User: The target is the GTP-dependent dephospho-CoA kinase of Pyrobaculum arsenaticum, and the binder is an antibody Fv.

Target sequence: MTCYKLSRRRDLFAFPYPLTVWRDPPRSVEVVRDFVESYDIRHIYTVGDVVTRNFLEYGLAPTSVAVDEKTRRGIKVEGLGLYKRVIRVNNPPGYITEEAWAAVEEAVEGGVLIKVDGEEDMLSLAFIKLAPPRSVVAYGHYLGALVAIPVDWYRDSILRLFNYLEQCQQKA

Starting Fv: VH: EVQLLESGGDLVQPGGSLRLSCAASGFTFSSDAMNWVRQAPGKGLEWVSAIKGSGGRTYYADSVKGRFTISRDNSQNTLYLQMNSLRVEDTAVYICAKDFFYQYGYFDYWGQGTLVTVSS VL: DIQMTQSPSSLSASVGDRVTITCRASQGIMSWLAWFQQKPGKAPKSLIYAASKLEDKVPTQFSGSGSGTDFTLTISSLQPEDFATYYCQQYNDYPYTFGGGTKVEIK

The predicted pose of the binder on its target:
């Protein structure tokens, strides 16, 4: 997969796409659990340290996860030892690098922890593109909500965001 | 160290009932779907039943629908199989199996099994 | 229901041989197929998931390939401990179904 970088219309990337849950954990995780069980979802992918911590803490272990492990005051993610395959990638802010694509391609098959040097938030788009049917991709919204994208319903709509990315060349 | 330990297998007469248990440890039990798989003596593997992490949805093979009930107690980390109206063809080792993360469908851990013999 | 046809049902081979076991699904299952090993009197052991992804601590003589309907488990150089029965399993849809098994016997 080709390297991409965020170019324009950053407001569309911040839009709270369905399914957006405006509740604090554990309620946010409980809403997602009810949804995934009701609609026979098979795979849950989380992108971001906070969302990953909340899912693990409240008993909904994702199929694979991506975190940057930049310790903010008071944030730590326990339970990452569940993932026996660990992949480290470099991914600058606003990018989806070729190595990030390769890591996500492996991660959608399950049991993978992606450790990102840089920022992991754009990897949610890579997960949405590559996830198999019956998957949910969950990430945090900057206003504090939990966004959980069921790919069967919203993949094509979300992938239109690629129109606002530019292909990168290899960085110098 | 995921561990799954089945119990409750016994010799029963046709038409009888039996309840199997599977004690689970080493993972977030409430997250993962759980399954029963059986193996008749000298035969292959047959999937029997599944239950989602919350216990709210259940699935059964046609051969056991209406006779078997899968359930779980997430506070006790225990999976159950209630078997009613047992038949000779239900004779098998019953094995508890854990879905890979959530309800992937692939079983990453298996118990040792418990033998159920239905004999007239 | 998705039927899984596994072949051969049994085979005999020598240590060091390359062994190939096949599984065919009655309809497309993408890569949602697993391989299990079972030794007599023991529970099944997981080898491969997603058709080709090796489970943790599985020896590297095992490999899986295929997608859609046709799948292969390969043991590149048979070891004495690989004497077992092997099953494929589809997890595309309920009810999950297994192949009939392949018993690998060492001459």
């Amino acid at each position: 997969m080709t390297c991409y970088k965020l170019s324009r219309r950053r407001d569309l990337f911040a839009f709270p796409y369905p399914l957006t849950v405006w509740r604090d954990p554990p309620r946010s995780v409980e809403v997602v659990r009810d949804f995934v069980e009701s609609y026979d979802i098979r795979h849950i992918y989380t992108v971001g340290d906070v969302v990953t911590r909340n899912f693990l803490e409240y008993g909904l272990a994702p199929t694979s996860v991506a975190v940057d492990e930049k310790t903010r005051r008071g944030i730590k993610v326990e339970g990452l030892g569940l993932y026996k395959r660990v992949i480290r990638v470099n991914n600058p802010p606003g990018y989806i690098t070729e190595e990030a694509w390769a890591a996500v391609e492996e991660a959608v098959e399950g049991g993978v922890l992606i450790k990102v040097d840089g920022e992991e938030d754009m990897l949610s788009l890579a997960f949405i593109k590559l996830a198999p049917p019956r998957s949910v991709v969950a990430y945090g919204h900057y206003l504090g909500a939990l966004v959980a994208i069921p790919v069967d319903w919203y993949r094509d709509s979300i992938l239109r965001l690629f129109n606002y990315l530019e292909q990168c060349q290899q960085k110098a | 160290e995921v561990q799954l330990l089945e119990s409750g297998g016994d010799l029963v007469q046709p038409g009888g009932s039996l309840r199997l248990s599977c004690a689970a440890s080493g993972f977030t039990f409430s997250s993962d779907a759980m399954n029963w798989v059986r193996q008749a003596p000298g035969k292959g593997l047959e999937w029997v039943s599944a239950i989602k992490g919350s216990g709210g949805r259940t699935y059964y093979a046609d051969s056991v629908k209406g006779r078997f009930t899968i359930s779980r107690d997430n506070s006790q980390n225990t999976l159950y199989l209630q078997m009613n109206s047992l038949r000779v063809e239900d004779t098998a080792v019953y094995i508890c199996a854990k879905d890979f993360f959530y309800q992937y469908g692939y079983f990453d851990y298996w118990g040792q099994g418990t033998l159920v013999t239905v004999s007239s | 229901d998705i039927q899984m046809t596994q072949s051969p049902s049994s085979l005999s081979a020598s240590v060091g041989d390359r062994v190939t076991i096949t599984c065919r699904a009655s309809q497309g299952i993408m890569s949602w197929l697993a391989w299990f090993q079972q030794k007599p009197g023991k529970a099944p052991k997981s080898l491969i998931y997603a058709a080709s992804k090796l489970e943790d601590k599985v020896p590297t003589q095992f490999s899986g390939s295929g997608s859609g309907t046709d799948f292969t488990l390969t043991i590149s150089s048979l070891q004495p401990e690989d004497f077992a029965t092997y099953y494929c399993q589809q997890y595309n849809d309920y009810p999950y179904t297994f192949g009939g098994g392949t018993k690998v016997e060492i001459k």

Where does the Fv sit?

Model: It covers helix, strand and loop segments around target Val36 to Ile44, Gly59 to Thr63, Leu82 to Lys84, Glu109 to Gly111 and Pro132 to Arg134. All structures and binding outcomes here are computed predictions, not measurements. HC and LC mark the binder's heavy and light chains, each numbered sequentially; other residues belong to the target.

User: What does LC Lys53Ala do?

Model: The variant is predicted to bind far more weakly. In the baseline, this CDR-L2 lysine hydrogen-bonds to the backbone of target Gly110. Alanine's side chain cannot, but the Fv has no reliable placement afterward, so the cause is uncertain.

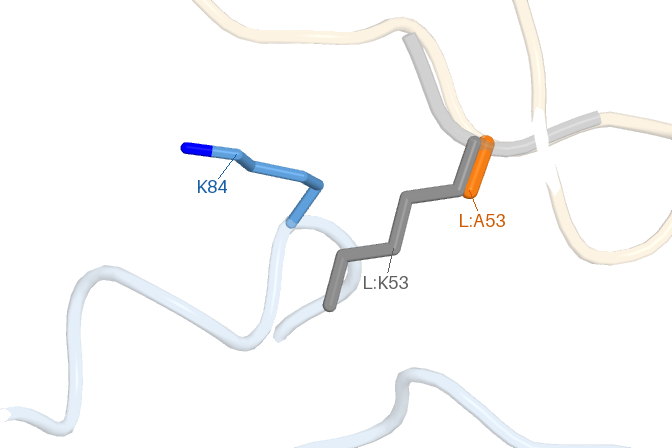
LC Lys53Ala near target Lys84, with the old binder overlaid on the new pose, the old side chain gray, the new orange and target residues blue. In every panel, a dashed line is a polar contact in that particular model; some don't hold up in repeat predictions, and the text doesn't count them.

User: And HC Phe101Lys?

Model: It is probably a poorer predicted binder. The phenylalanine nestles among target Pro62, Thr63, Leu82, Tyr83 and Gly111. Lysine finds no lasting partner, the Fv shifts, and HC Phe100 leaves target Gly110 and Gly111. A charge seems ill suited to this largely nonpolar patch.

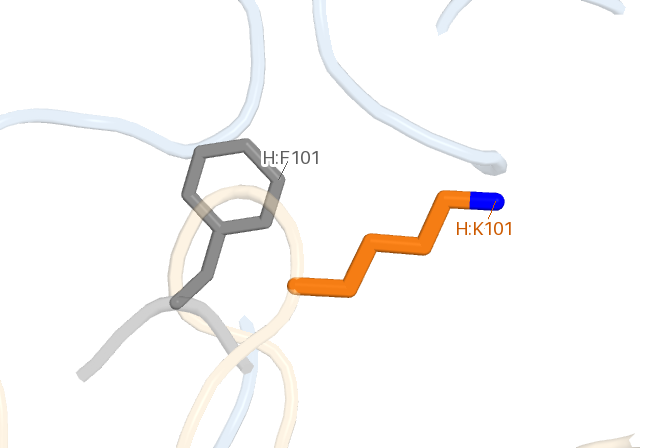
HC Phe101Lys, with the old binder overlaid on the new pose.

User: How does HC Ser54Asp fare?

Model: Predicted binding is much weaker. The serine hydrogen-bonds to target Glu37 through both backbone and side chain. No dependable pose emerges with aspartate, though repulsion between neighboring carboxylates is a reasonable inference.

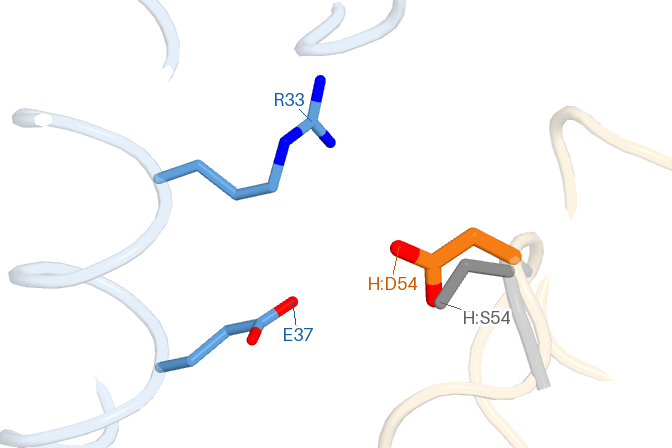
HC Ser54Asp in overlay, beside target Arg33 and Glu37.

User: What about HC Tyr102Trp?

Model: That makes a far poorer predicted binder. The tyrosine hydrogen-bonds to the backbones of target Val36 and Ile41 and lies against Val36, Arg42, Ile44 and Leu60. Tryptophan is bulkier and lacks the hydroxyl, which may spoil the fit, but its modeled position is too uncertain to tell. The starting Fv remains the baseline.

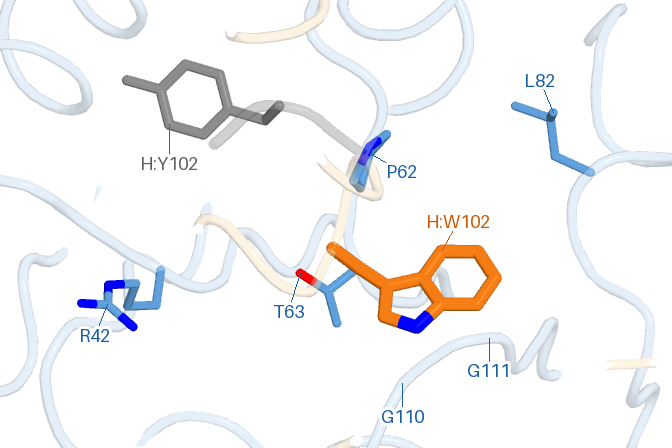
HC Tyr102Trp in overlay, with target Arg42, Pro62, Thr63, Leu82, Gly110 and Gly111.

User: What happens with LC Met30Arg?

Model: It is predicted to bind more tightly and becomes the baseline. The CDR-L1 methionine has no consistent contact, and arginine only grazes target Pro132 and Pro133. Elsewhere, HC Lys52 trades backbone bonding at target Glu37 for Val36 and Ile41. The arginine's own contacts hardly explain the gain.

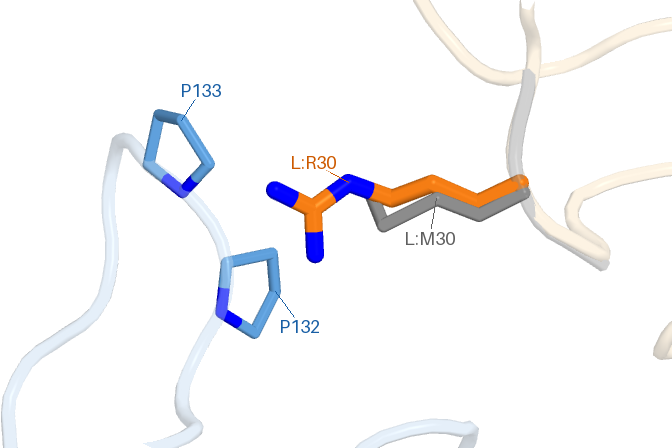
LC Met30Arg in overlay, near target Pro132 and Pro133.

User: How about HC Asp32Trp?

Model: This step gives a poorer predicted binder. The aspartate has no regular partner, whereas tryptophan reaches target Ala61 and Leu82. Meanwhile, HC Lys52 gains a salt bridge to target Asp40 but loses its backbone bonds to Val36 and Ile41. Accommodating the large ring may cost more than it returns.

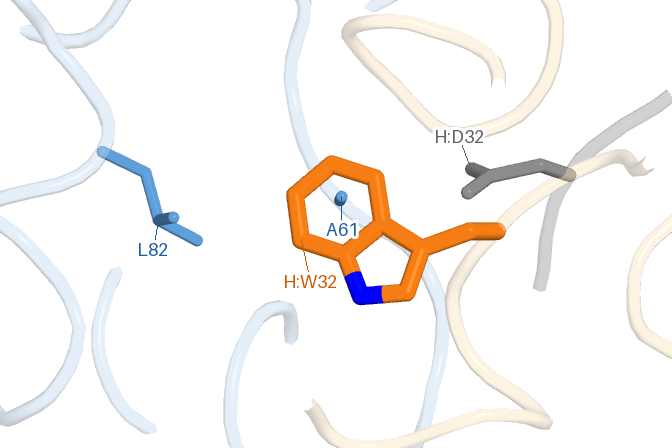
HC Asp32Trp beside target Ala61 and Leu82.

User: And HC Asp32Tyr?

Model: Tyrosine gives a better predicted binder and is carried forward. Unlike aspartate, it rests against target Ala61 and Leu82, and HC Phe100 now meets that leucine too. HC Lys52 gains the bridge to target Asp40 while keeping its backbone bonds. Since tryptophan reaches the same residues, the smaller ring presumably fills this space with less disturbance.

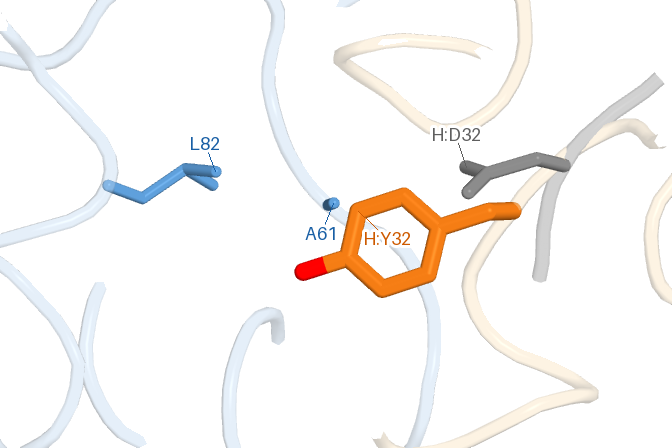
HC Asp32Tyr beside target Ala61 and Leu82.

User: What comes of HC Ser30Tyr?

Model: Predicted binding is about the same, so the baseline stays. The serine just brushes target Gly59, while tyrosine leans on Tyr58 and Gly59. Losses elsewhere, including the salt bridge from LC Lys53 to target Glu106, may offset the added packing.

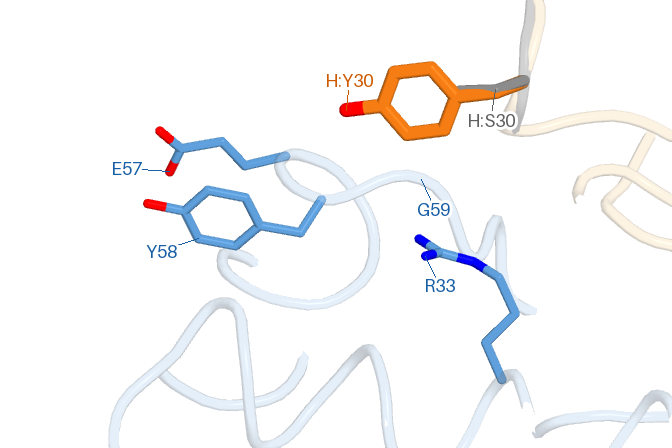
HC Ser30Tyr with target Arg33, Glu57, Tyr58 and Gly59.

User: What does HC Lys52Ser do?

Model: The Fv is predicted to bind more tightly, and serine joins the baseline. Lysine's bridge to target Asp40 and backbone bonds to Val36 and Ile41 give way to a hydrogen bond with Glu37. HC Gln103 picks up the target Ile41 backbone, and the LC Asn92 backbone bonds to target Arg134. A short polar side chain may let its neighbors settle better.

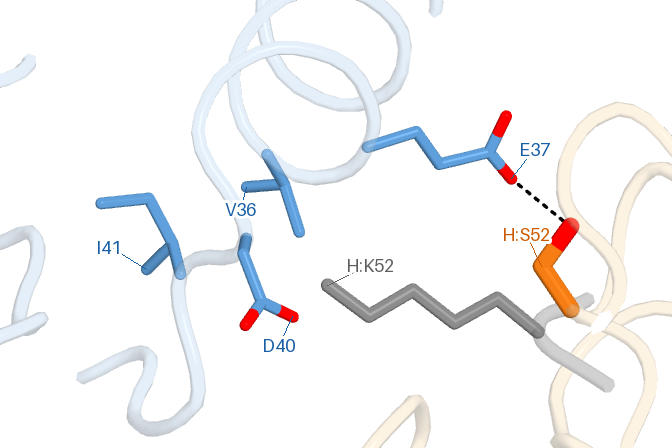
HC Lys52Ser with target Val36, Glu37, Asp40 and Ile41.

User: And HC Ser31Asn + HC Phe100Tyr?

Model: Together they leave predicted binding essentially level, and neither is kept. Asparagine retains serine's contact with target Gly59 and adds backbone bonds to Leu56 and Gly59. The HC 100 ring moves from target Gly111 to Leu82, while HC Arg57 loses its bond to the target Glu37 backbone. The individual effects cannot be separated.

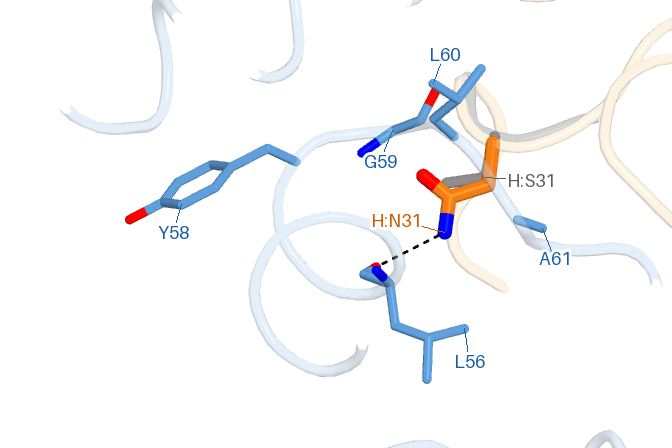
HC Ser31Asn with target Leu56, Tyr58, Gly59, Leu60 and Ala61.

User: What about HC Phe100Leu alone?

Model: It is a comparable predicted binder, leaving the baseline unchanged. Phenylalanine sits against target Gly111, whereas leucine only skims Leu82. Other contacts come and go, and the phenyl ring appears dispensable here.

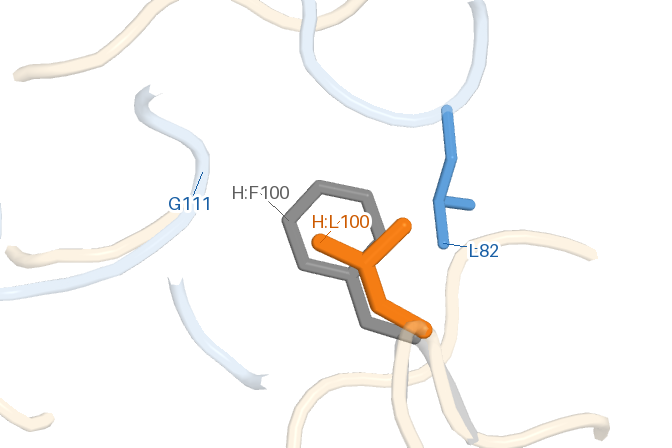
HC Phe100Leu near target Leu82 and Gly111.

User: How does HC Ser31Gln + LC Lys53Ser fare?

Model: Predicted binding barely moves, and the pair is set aside. Glutamine keeps the target Gly59 contact and bonds to the Leu56 backbone. The LC serine gives up lysine's contacts with target Glu106 and Glu109, although LC Ser31 now bonds to the latter. Compensation is possible, but the contacts don't settle why losing this lysine is tolerated here and so costly with alanine.

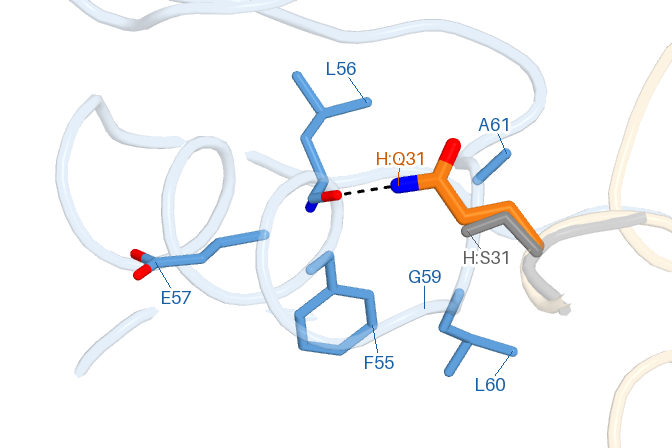
HC Ser31Gln with target Phe55, Leu56, Glu57, Gly59, Leu60 and Ala61.

User: What happens with HC Phe100Trp + HC Gln103Phe?

Model: The result is a better predicted binder and the new baseline. Tryptophan keeps the target Gly111 contact, spreads over Leu82 and Lys84, and hydrogen-bonds to the Leu82 backbone. At HC 103, phenylalanine exchanges glutamine's bonds to target Asp40 and Ile41 for packing against Val36, Glu37 and Arg42. LC Asp56 also gains a salt bridge to target Lys84. Broader burial plausibly helps, though neither substitution can be credited alone.

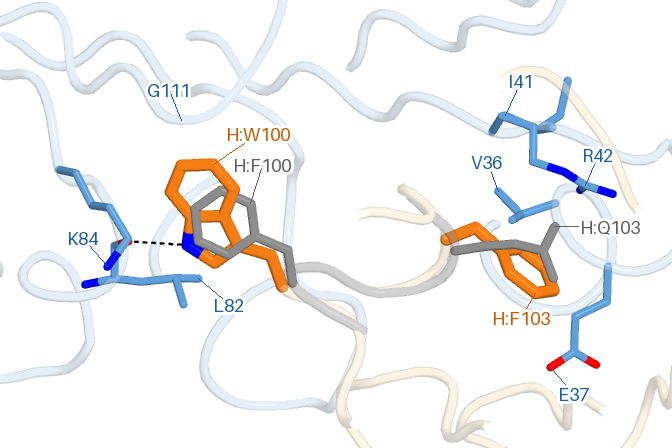
HC Phe100Trp + HC Gln103Phe with target Val36, Glu37, Ile41, Arg42, Leu82, Lys84 and Gly111.

User: And LC Arg30Leu?

Model: It is predicted to bind about as tightly, so arginine stays. Arginine rests on target Pro133, which leucine scarcely reaches. The LC loses salt bridges to target Glu106 and Lys84 and gains one to Arg42. Positive charge at LC 30 therefore seems unnecessary in this setting.

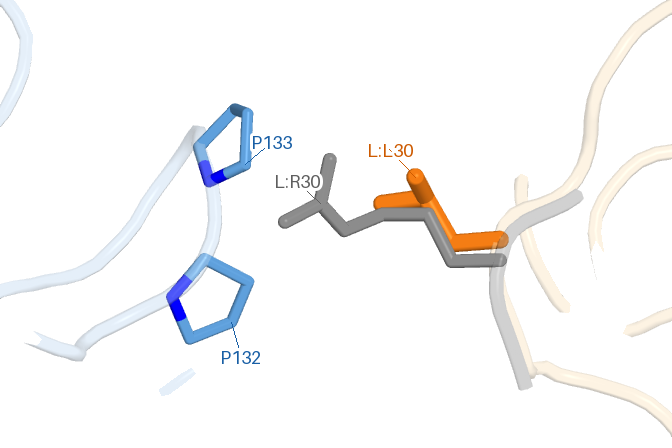
LC Arg30Leu near target Pro132 and Pro133.

User: Which design ranks highest overall?

Model: The one carrying LC Met30Arg + HC Asp32Tyr + HC Lys52Ser + HC Phe100Trp + HC Gln103Phe. It is predicted to bind far more tightly than the starting Fv, with a confidently modeled interface.

Its sequence: VH: EVQLLESGGDLVQPGGSLRLSCAASGFTFSSYAMNWVRQAPGKGLEWVSAISGSGGRTYYADSVKGRFTISRDNSQNTLYLQMNSLRVEDTAVYICAKDWFYFYGYFDYWGQGTLVTVSS VL: DIQMTQSPSSLSASVGDRVTITCRASQGIRSWLAWFQQKPGKAPKSLIYAASKLEDKVPTQFSGSGSGTDFTLTISSLQPEDFATYYCQQYNDYPYTFGGGTKVEIK

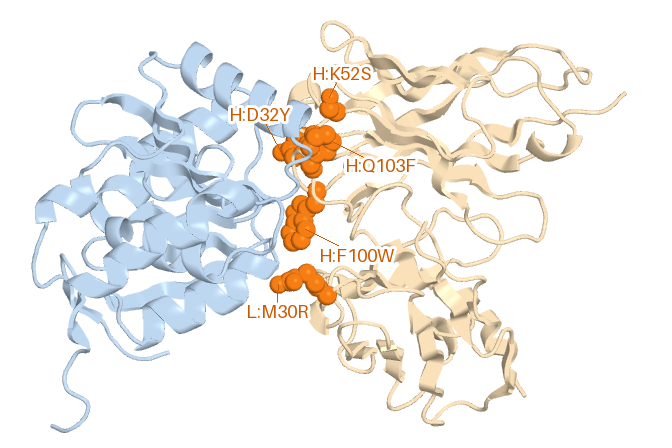
The whole complex, with the target pale blue, the binder pale orange and side chains that differ from the start as orange spheres.

User: What does this target want from a binder?

Model: The predictions favor an aromatic core in CDR-H3. HC Trp100 and HC Phe101 cover the patch around target Leu82 and Gly111, HC Tyr102 and HC Phe103 meet the helix at target Val36, and HC Tyr104 lies against target His43 and Glu109. The evidence for HC Trp100 and HC Phe103 applies only to the pair. At HC 32, tyrosine suits target Ala61 and Leu82.

Around that core, they favor small hydrogen-bond donors at HC 52 and HC 54, facing target Glu37. Complementary charges complete the modeled interface: HC Arg57 with target Asp40, LC Lys53 with target Glu106 and Glu109, LC Glu55 and LC Asp56 with target Lys84, and LC Asp93 with target Arg134. Arginine or leucine serves at LC 30, while larger side chains at HC 30 and HC 31 show no clear benefit.

They disfavor aspartate at HC 54, tryptophan at HC 32 or HC 102, alanine at LC 53, and probably lysine at HC 101.